# Tuning a minibinder against a CRISPR-associated protein

The target is a CRISPR-associated protein from the TACK group.

Target sequence: MGYNMSEVWICFLGVTPQAIYNTIWAAVSKNMCKPVKFHFIASKEAIKHRSTIEKKVKAICQEFLNITPEIKFHIVDEQDLEEIFKAPREIARQEKEKGNNAVIDVTPGRKYMSIASLLAALDCNAEKILYLHLKDPSYQGKDYPLIPYPLQELRDLKNEFRR

Starting binder: DAMKKAIELLDKFIETGDDDYFLEALKILYKNGVITKEELDEVKANVDDIKSKEELRRYMKNLRVFIKFEFDDDDD

Predicted starting complex, target first:
């Protein structure tokens, strides 16, 4: 009934699954977005966390949004820079053509993956460009609610660019 | 069932505002090895900083997701 304005989450997978689902957890639990579909772009190494990420993302969406999200994984060669830069851009373009709003998360992955994500977000005029800043790296690998509030800050970088 | 009891206690804490239910839920998590002592203290500190009931409900939902994942291989 209102399917032409759905939020769609796009991000790379890094090797630490908490970096991926903690950002989703923070954004959803704070009412910043209500994503119904997730595109995860993964190397062969990162895809090993597929099951953990699916279970956690489903639990978050079910608890906070009362939905079962659609989740897609896209396998890429992390050493193929052309593929890395094209993948988020093509996914975002396709979702934009469907009338969906892209939420791009630049938190996970290597630096060039974050750069590729940011370029894709600017190219498609993403609705949000999210970054979860963890101020104390000793909390890497901890689930979102176990990290002290002052040590983690969810930012929408699109607001920062306009300032 | 430790998971169900912990969640029930969190729900009672939201309903009544009585911190004893919250502390008992945390004790169950600690006793079962789900959280460390440091994590218990940090969760208490996060809850102490929450001023609104709506924020508290959201944080308790965060804890429910965590608890279900940590105990869960057969939750309906």
């Amino acid at each position: 009934m209102g399917y032409n304005m759905s939020e769609v989450w796009i991000c790379f997978l890094g090797v630490t699954p908490q970096a991926i689902y903690n950002t989703i957890w923070a954004a959803v639990s704070k009412n910043m977005c209500k994503p119904v579909k997730f595109h995860f772009i993964a190397s062969k190494e990162a895809i090993k966390h597929r099951s953990t990420i699916e279970k956690k993302v489903k639990a978050i969406c079910q608890e906070f949004l009362n939905i079962t999200p659609e989740i897609k994984f896209h396998i890429v060669d992390e050493q193929d820079l052309e593929e890395i830069f094209k993948a988020p851009r093509e996914i975002a373009r396709q979702e934009k053509e469907k009338g969906n709003n892209a939420v791009i998360d630049v938190t996970p992955g290597r630096k060039y993956m974050s750069i590729a994500s940011l370029l894709a977000a600017l190219d498609c005029n993403a609705e949000k460009i999210l970054y979860l800043h963890l101020k104390d790296p000793s909390y890497q690998g901890k689930d979102y609610p176990l990290i002290p509030y002052p040590l983690q800050e969810l930012r929408d970088l699109k607001n920062e660019f306009r300032r | 069932d430790a998971m169900k009891k912990a969640i029930e206690l969190l729900d009672k804490f939201i309903e009544t505002g009585d911190d004893d239910y919250f502390l008992e839920a945390l004790k169950i998590l600690y006793k079962n090895g789900v959280i460390t002592k440091e994590e218990l203290d940090e969760v208490k500190a996060n809850v102490d900083d929450i001023k609104s009931k709506e924020e508290l409900r959201r944080y308790m939902k965060n804890l429910r997701v965590f608890i279900k994942f940590e105990f869960d291989d057969d939750d309906d």

All structures and binding effects here are computed predictions, not experimental findings.

## Candidate 1: E42F and F66N

In the starting binder, our first working design, Glu42 on helix 3 hydrogen-bonds to target Tyr139 and touches Pro148. Phe66 on helix 4 rests against target Trp25, Asp143 and Leu146.

The model suggests that these mutations leave affinity far lower, so neither is kept. It cannot place the binder reliably, perhaps because a small polar asparagine is a poor substitute for a ring among hydrophobic neighbors.

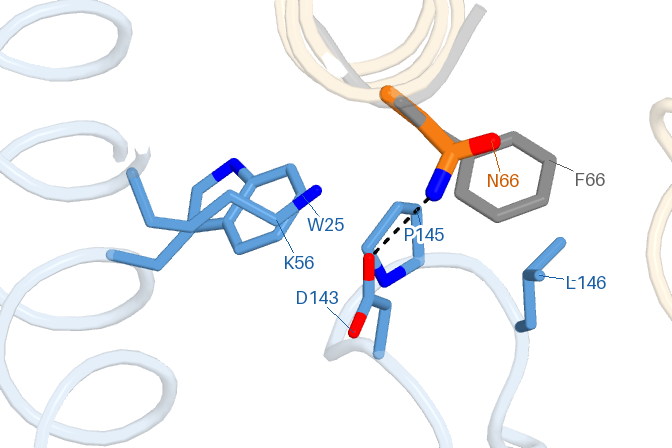
F66N near target Trp25, Asp143 and Leu146, with the old side chain gray, the new one orange and target residues blue. Each close-up shows one of several predicted models, with close polar atoms joined by dashes; the text follows the consensus of the predictions, so the two can differ.

## Candidate 2: I35S and N46L

Binder Ile35, in a loop, grazes target Leu146. Asn46 on helix 3 hydrogen-bonds to the target backbone at Ile147 and Tyr149.

Predicted binding is worse than the working design's. Ser35 still grazes Leu146 and Leu46 touches Tyr149, but the backbone bonds vanish. Leucine's side chain cannot form them, which may explain the loss.

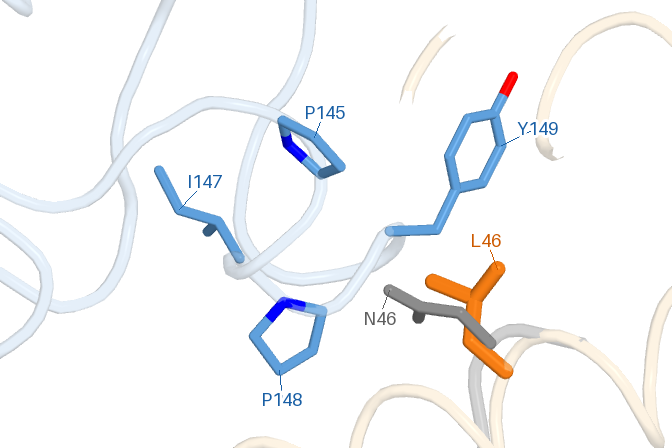
N46L beside target Ile147, Pro148 and Tyr149.

## Candidate 3: I50V and V65I

The binder's loop residue Ile50 leans on target Tyr149, while Val65 on helix 4 meets target Trp25, Ala59 and Glu63.

The modelled complex is likely looser than before. Ile65 additionally reaches target Ile60 and Phe64, but Val50 lets go of Tyr149. The shorter loop residue or crowding at position 65 could be responsible.

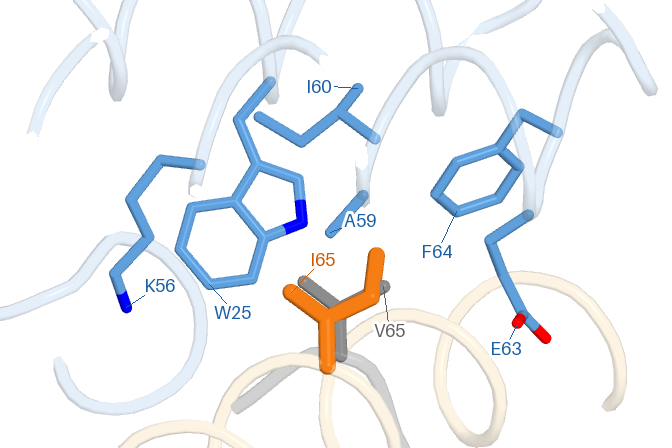
V65I among target Trp25, Ala59, Ile60, Glu63 and Phe64.

## Candidate 4: E42L and R58M

Both mutations replace hydrogen-bonding binder residues: Glu42 bonds to target Tyr139, and Arg58 on helix 4 to the backbone of target Ser29.

The expectation is that this pair weakens binding. Leu42 lies against target Tyr139, Leu146 and Pro148, and Met58 finds target Phe64. Greasy contact apparently fails to repay the lost hydrogen bonds.

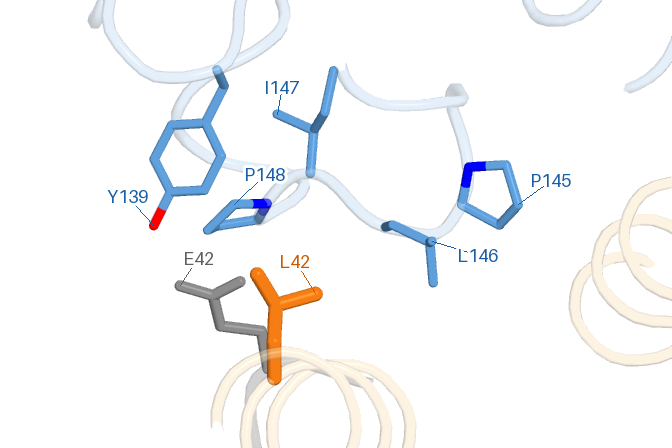
E42L beside target Tyr139, Leu146 and Pro148.

## Candidate 5: K61M and R64Y

On binder helix 4, Lys61 lies along target Glu63 and Phe64, and Arg64 forms a salt bridge with that glutamate.

This variant is predicted to perform far worse than the working design. Met61 keeps the same neighbors, but Tyr64 only brushes Glu63. Removing positive charges beside an acidic residue is a plausible cause.

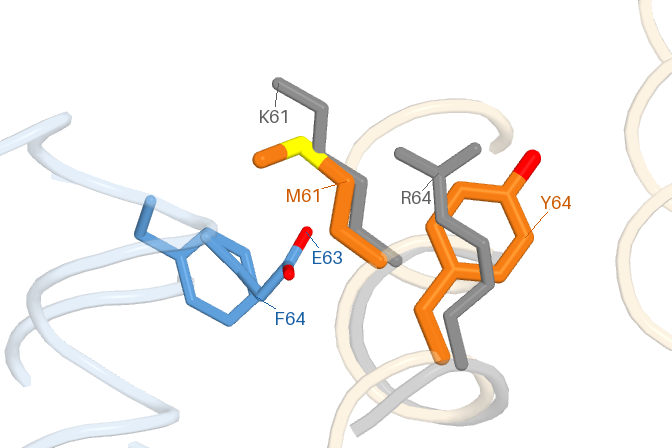
K61M and R64Y facing target Glu63 and Phe64.

## Candidate 6: I35M and V65I

Binder Ile35 has only glancing contact with target Leu146, and Val65 nestles among target Trp25, Ala59 and Glu63.

The model puts affinity lower than before. Met35 stays peripheral, while Ile65 again adds target Ile60 and Phe64. Both V65I candidates lose ground, hinting that valine already fills this space, though neither isolates the mutation.

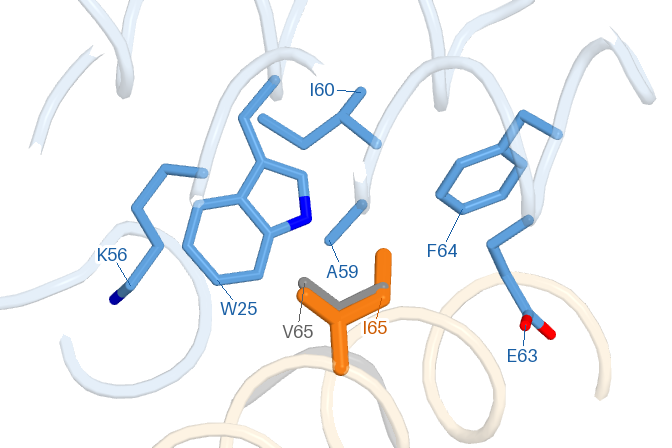
V65I with target Trp25, Ile60 and Phe64.

## Candidate 7: N46V and N62V

Binder Asn46 bonds to the target backbone. Asn62 on helix 4 hydrogen-bonds to target Trp25 and touches Tyr144 and Pro145.

Compared with the working design, computed binding is worse. Val46 touches target Tyr149 and Val62 gains nonpolar contact with target Trp25 and Phe64. Both give up their hydrogen bonds, which probably matter more here.

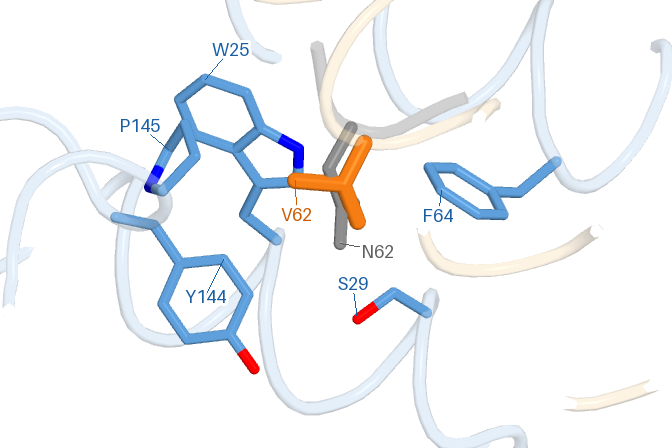
N62V among target Trp25, Phe64, Tyr144 and Pro145.

## Candidate 8: E42Y and R58E

Binder Glu42, the partner of target Tyr139, turns aromatic. Binder Arg58, bonded to the backbone of target Ser29, reverses its charge.

The resulting complex is predicted to be looser. Tyr42 keeps the bond to Tyr139, and Glu58 touches Ser29 while bonding to the backbone of target Lys30. These contacts do not explain the decline.

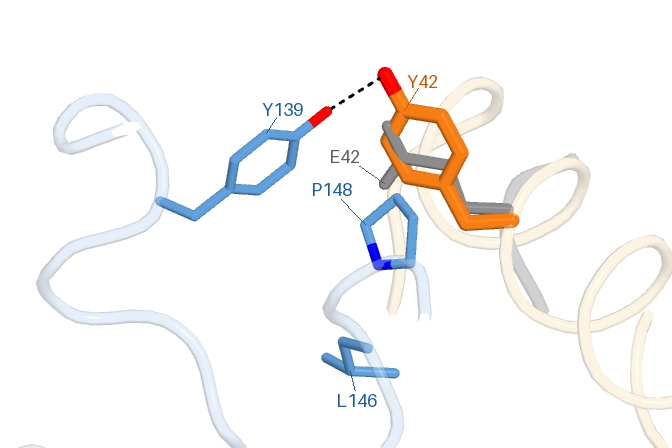
E42Y beside target Tyr139 and Pro148.

## Candidate 9: R58T and N62S

Small hydroxyl side chains replace binder Arg58 and Asn62, which hydrogen-bond to the target's Ser29 backbone and Trp25, respectively.

The prediction is that binding strengthens greatly, and this becomes the working design. Thr58 rests against Ser29, while Ser62 keeps the Trp25 bond and sits against that ring and target Pro145. Smaller residues may let helix 4 seat better without sacrificing that bond, but the credit cannot be divided between them.

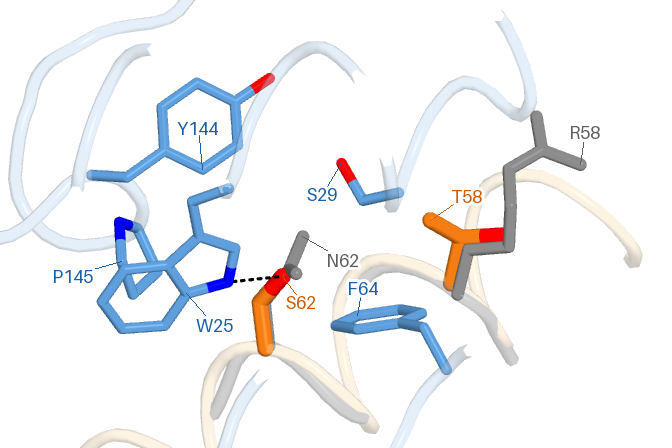
N62S and R58T near target Trp25, Ser29 and Pro145.

## Candidate 10: E38D and I50Y

Glu38 on binder helix 3 skims target Tyr139, and binder Ile50 contacts target Tyr149.

In the model, this variant performs worse than the new working design. Asp38 has no lasting target contact, and Tyr50 hardly reaches Tyr149. As with valine earlier, the replacement may fit this spot less well than isoleucine.

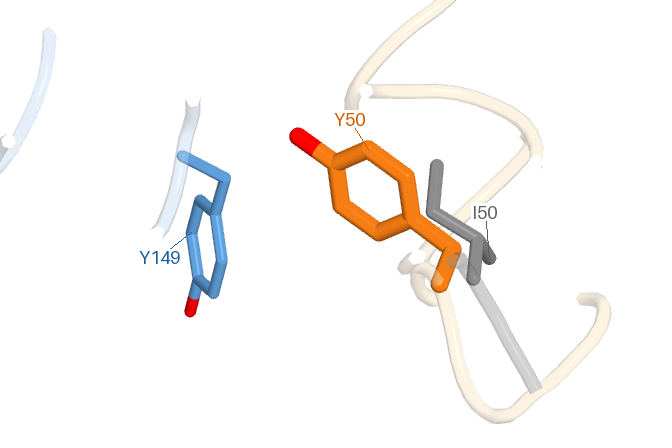
I50Y next to target Tyr149.

## Candidate 11: N46K and F66W

Binder Asn46 now bonds to the target backbone at Pro145, Ile147 and Tyr149. Binder Phe66 touches target Asp143 and Leu146.

The model suggests much lower affinity. Trp66 adds contact with target Trp25, but Lys46 loses all the backbone bonds and merely lies against Tyr149. Lysine probably cannot mimic the short amide's geometry, and tryptophan's bulk may also cost something.

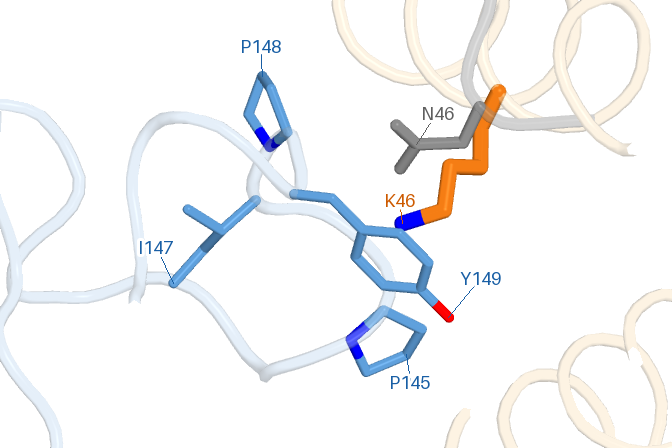
N46K beside target Pro145, Ile147 and Tyr149.

## Candidate 12: E42Q and R64L

These mutations neutralize binder Glu42, which bonds to target Tyr139, and binder Arg64, which pairs with target Glu63.

Predicted binding comes out worse than the working design's. Gln42 retains only target Pro148, and Leu64 scarcely meets Glu63. The missing hydrogen bond and salt bridge are both reasonable suspects.

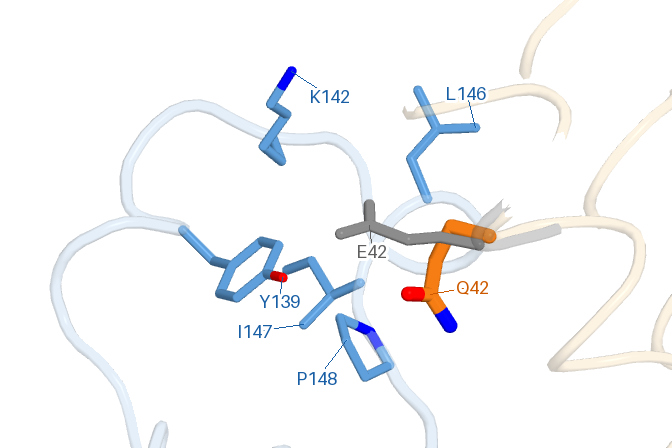
E42Q near target Tyr139 and Pro148.

## Candidate 13: E55V and F66D

On binder helix 4, Glu55 has no regular target partner, whereas Phe66 sits against target Asp143 and Leu146.

The computed complex is likely far looser, with no dependable binding arrangement. Asp66 would remove a hydrophobic ring and put negative charge near Asp143, making it the likelier culprit.

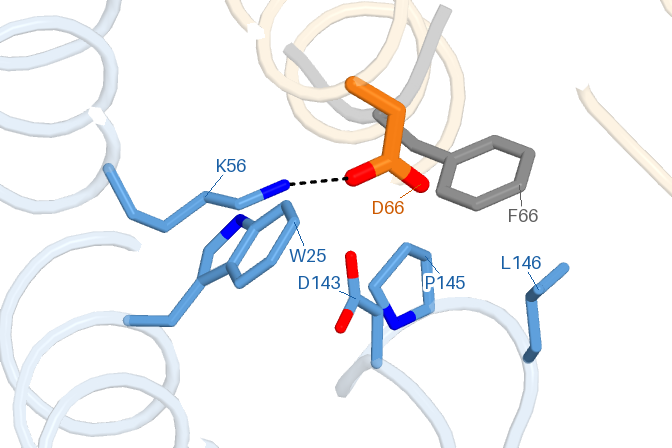
F66D near target Trp25, Asp143 and Leu146.

## Candidate 14: Y59A and F69Q

Tyr59 on binder helix 4 bonds to the backbone of target Pro145 and touches Tyr149. Farther along, Phe69 lies against target Lys55 and Lys56.

This pair is expected to strengthen binding, and both mutations join the working design. Gln69 contacts target Lys56 and Ala59. Binder Ala59 only brushes Tyr149, while binder Val43 now meets target Leu146. Glutamine may suit the lysine-lined surface better, or removing tyrosine may let the helices settle.

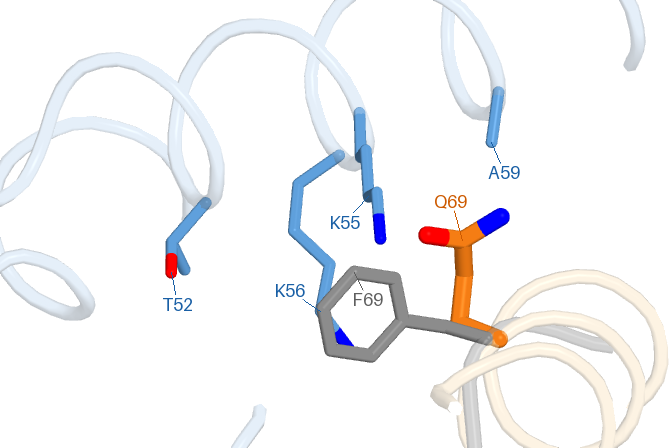
F69Q beside target Lys55, Lys56 and Ala59.

## Candidate 15: E39D and D76E

Glu39 on binder helix 3 forms a salt bridge with target Lys142. Asp76, the binder's last residue, grazes target Lys55.

The variant is predicted to perform about on par with the working design, which stays unchanged. Asp39 keeps the bridge, suggesting that charge matters more than length there. Glu76 makes no stable target contact.

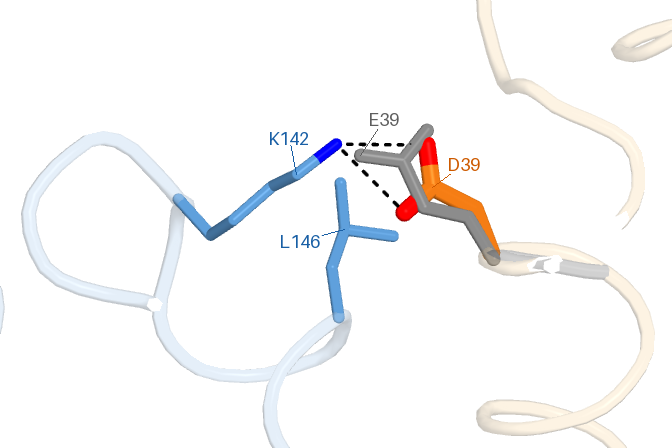
E39D near target Lys142 and Leu146.

## Candidate 16: K44L and D76E

Lys44 on binder helix 3 has no consistent target contact, and binder Asp76 just reaches target Lys55.

The model suggests these mutations lower affinity. Leu44 stays out of the interface and Glu76 only skims Lys55, so their contacts offer no clear explanation.

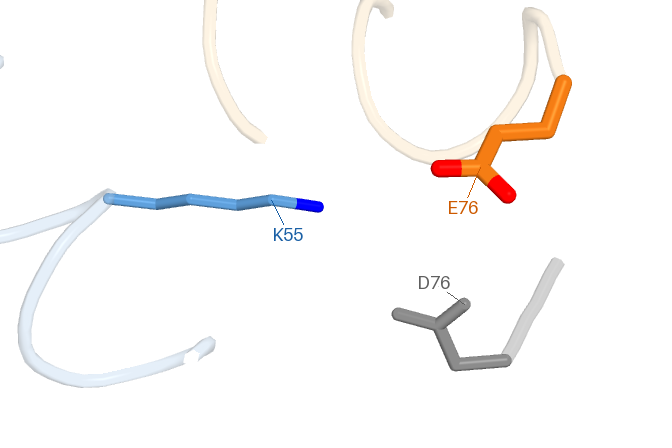
D76E near target Lys55, with the old binder overlaid on the new pose.

## Candidate 17: A2M and E42D

Ala2 on binder helix 1 does not engage the target. Binder Glu42 bonds to target Tyr139 and touches Pro148.

Computed binding is roughly equivalent, so the working design stands. Met2 remains uninvolved, and Asp42 keeps both the hydrogen bond and the proline contact. A shorter acid seems adequate here.

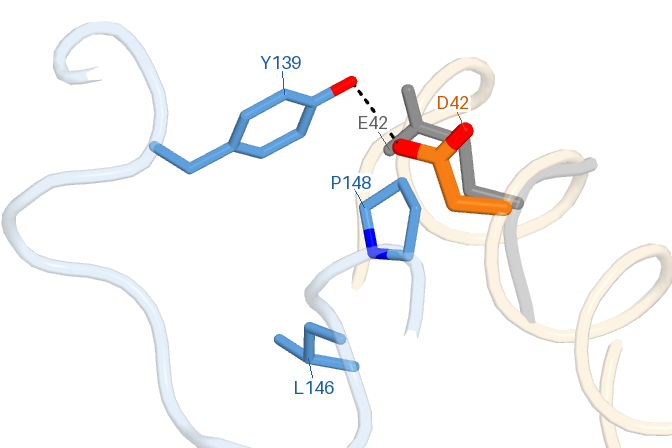
E42D beside target Tyr139 and Pro148.

## Candidate 18: K61Y and S62A

Binder Lys61 runs along target Glu63 and Phe64, while binder Ser62 hydrogen-bonds to target Trp25.

The predicted complex is far looser than with the working design. Tyr61 keeps the same neighbors, and Ala62 touches target Trp25 and Phe64 without a hydrogen bond. Losing the hydroxyl, the positive charge near Glu63, or both could account for the drop.

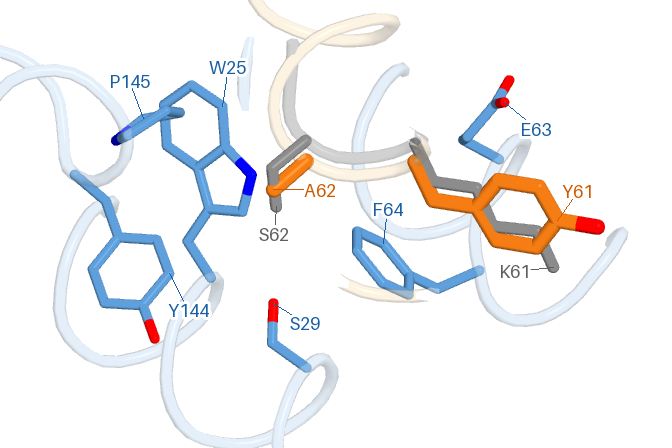
S62A and K61Y near target Trp25, Glu63 and Phe64.

## What this target wants from a binder

The best design overall is candidate 14, carrying R58T, Y59A, N62S and F69Q. It is predicted to bind far better than the start, with a confidently modelled interface.

Final sequence: DAMKKAIELLDKFIETGDDDYFLEALKILYKNGVITKEELDEVKANVDDIKSKEELRTAMKSLRVFIKQEFDDDDD

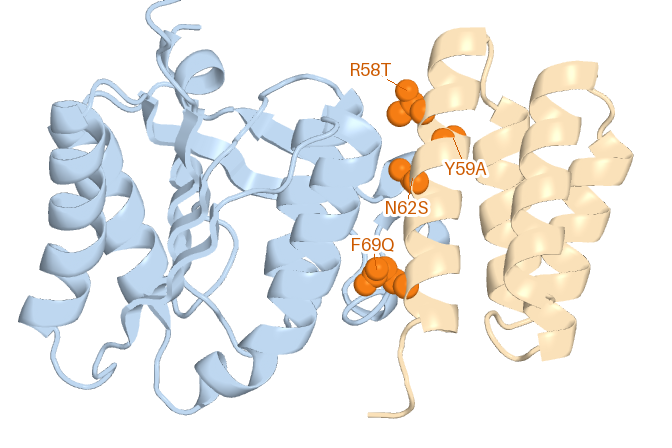
The final complex, with the target pale blue, the binder pale orange and side chains that differ from the start as orange spheres.

Binder helices 3 and 4 carry the interface. Because mutations came in pairs, preferences at single positions are inferences.

On helix 3, the predictions favor acids at 39 and 42, facing target Lys142 and Tyr139, and asparagine at 46 to bond to the target backbone. Val43 adds hydrophobic contact with target Leu146, and isoleucine remains preferred at loop position 50.

On helix 4, they favor compact residues at 58 and 59 and a small hydrogen-bonding residue at 62, beside target Trp25. They also favor positive charges at 61 and 64 near target Glu63, valine at 65, phenylalanine at 66 against target Leu146, and polar glutamine at 69.

The predictions argue against trading the hydrogen bonds at 42, 46 and 62 for nonpolar contact, enlarging 65 or 66, and especially removing the positive charges near target Glu63 or putting a small polar or acidic residue at 66.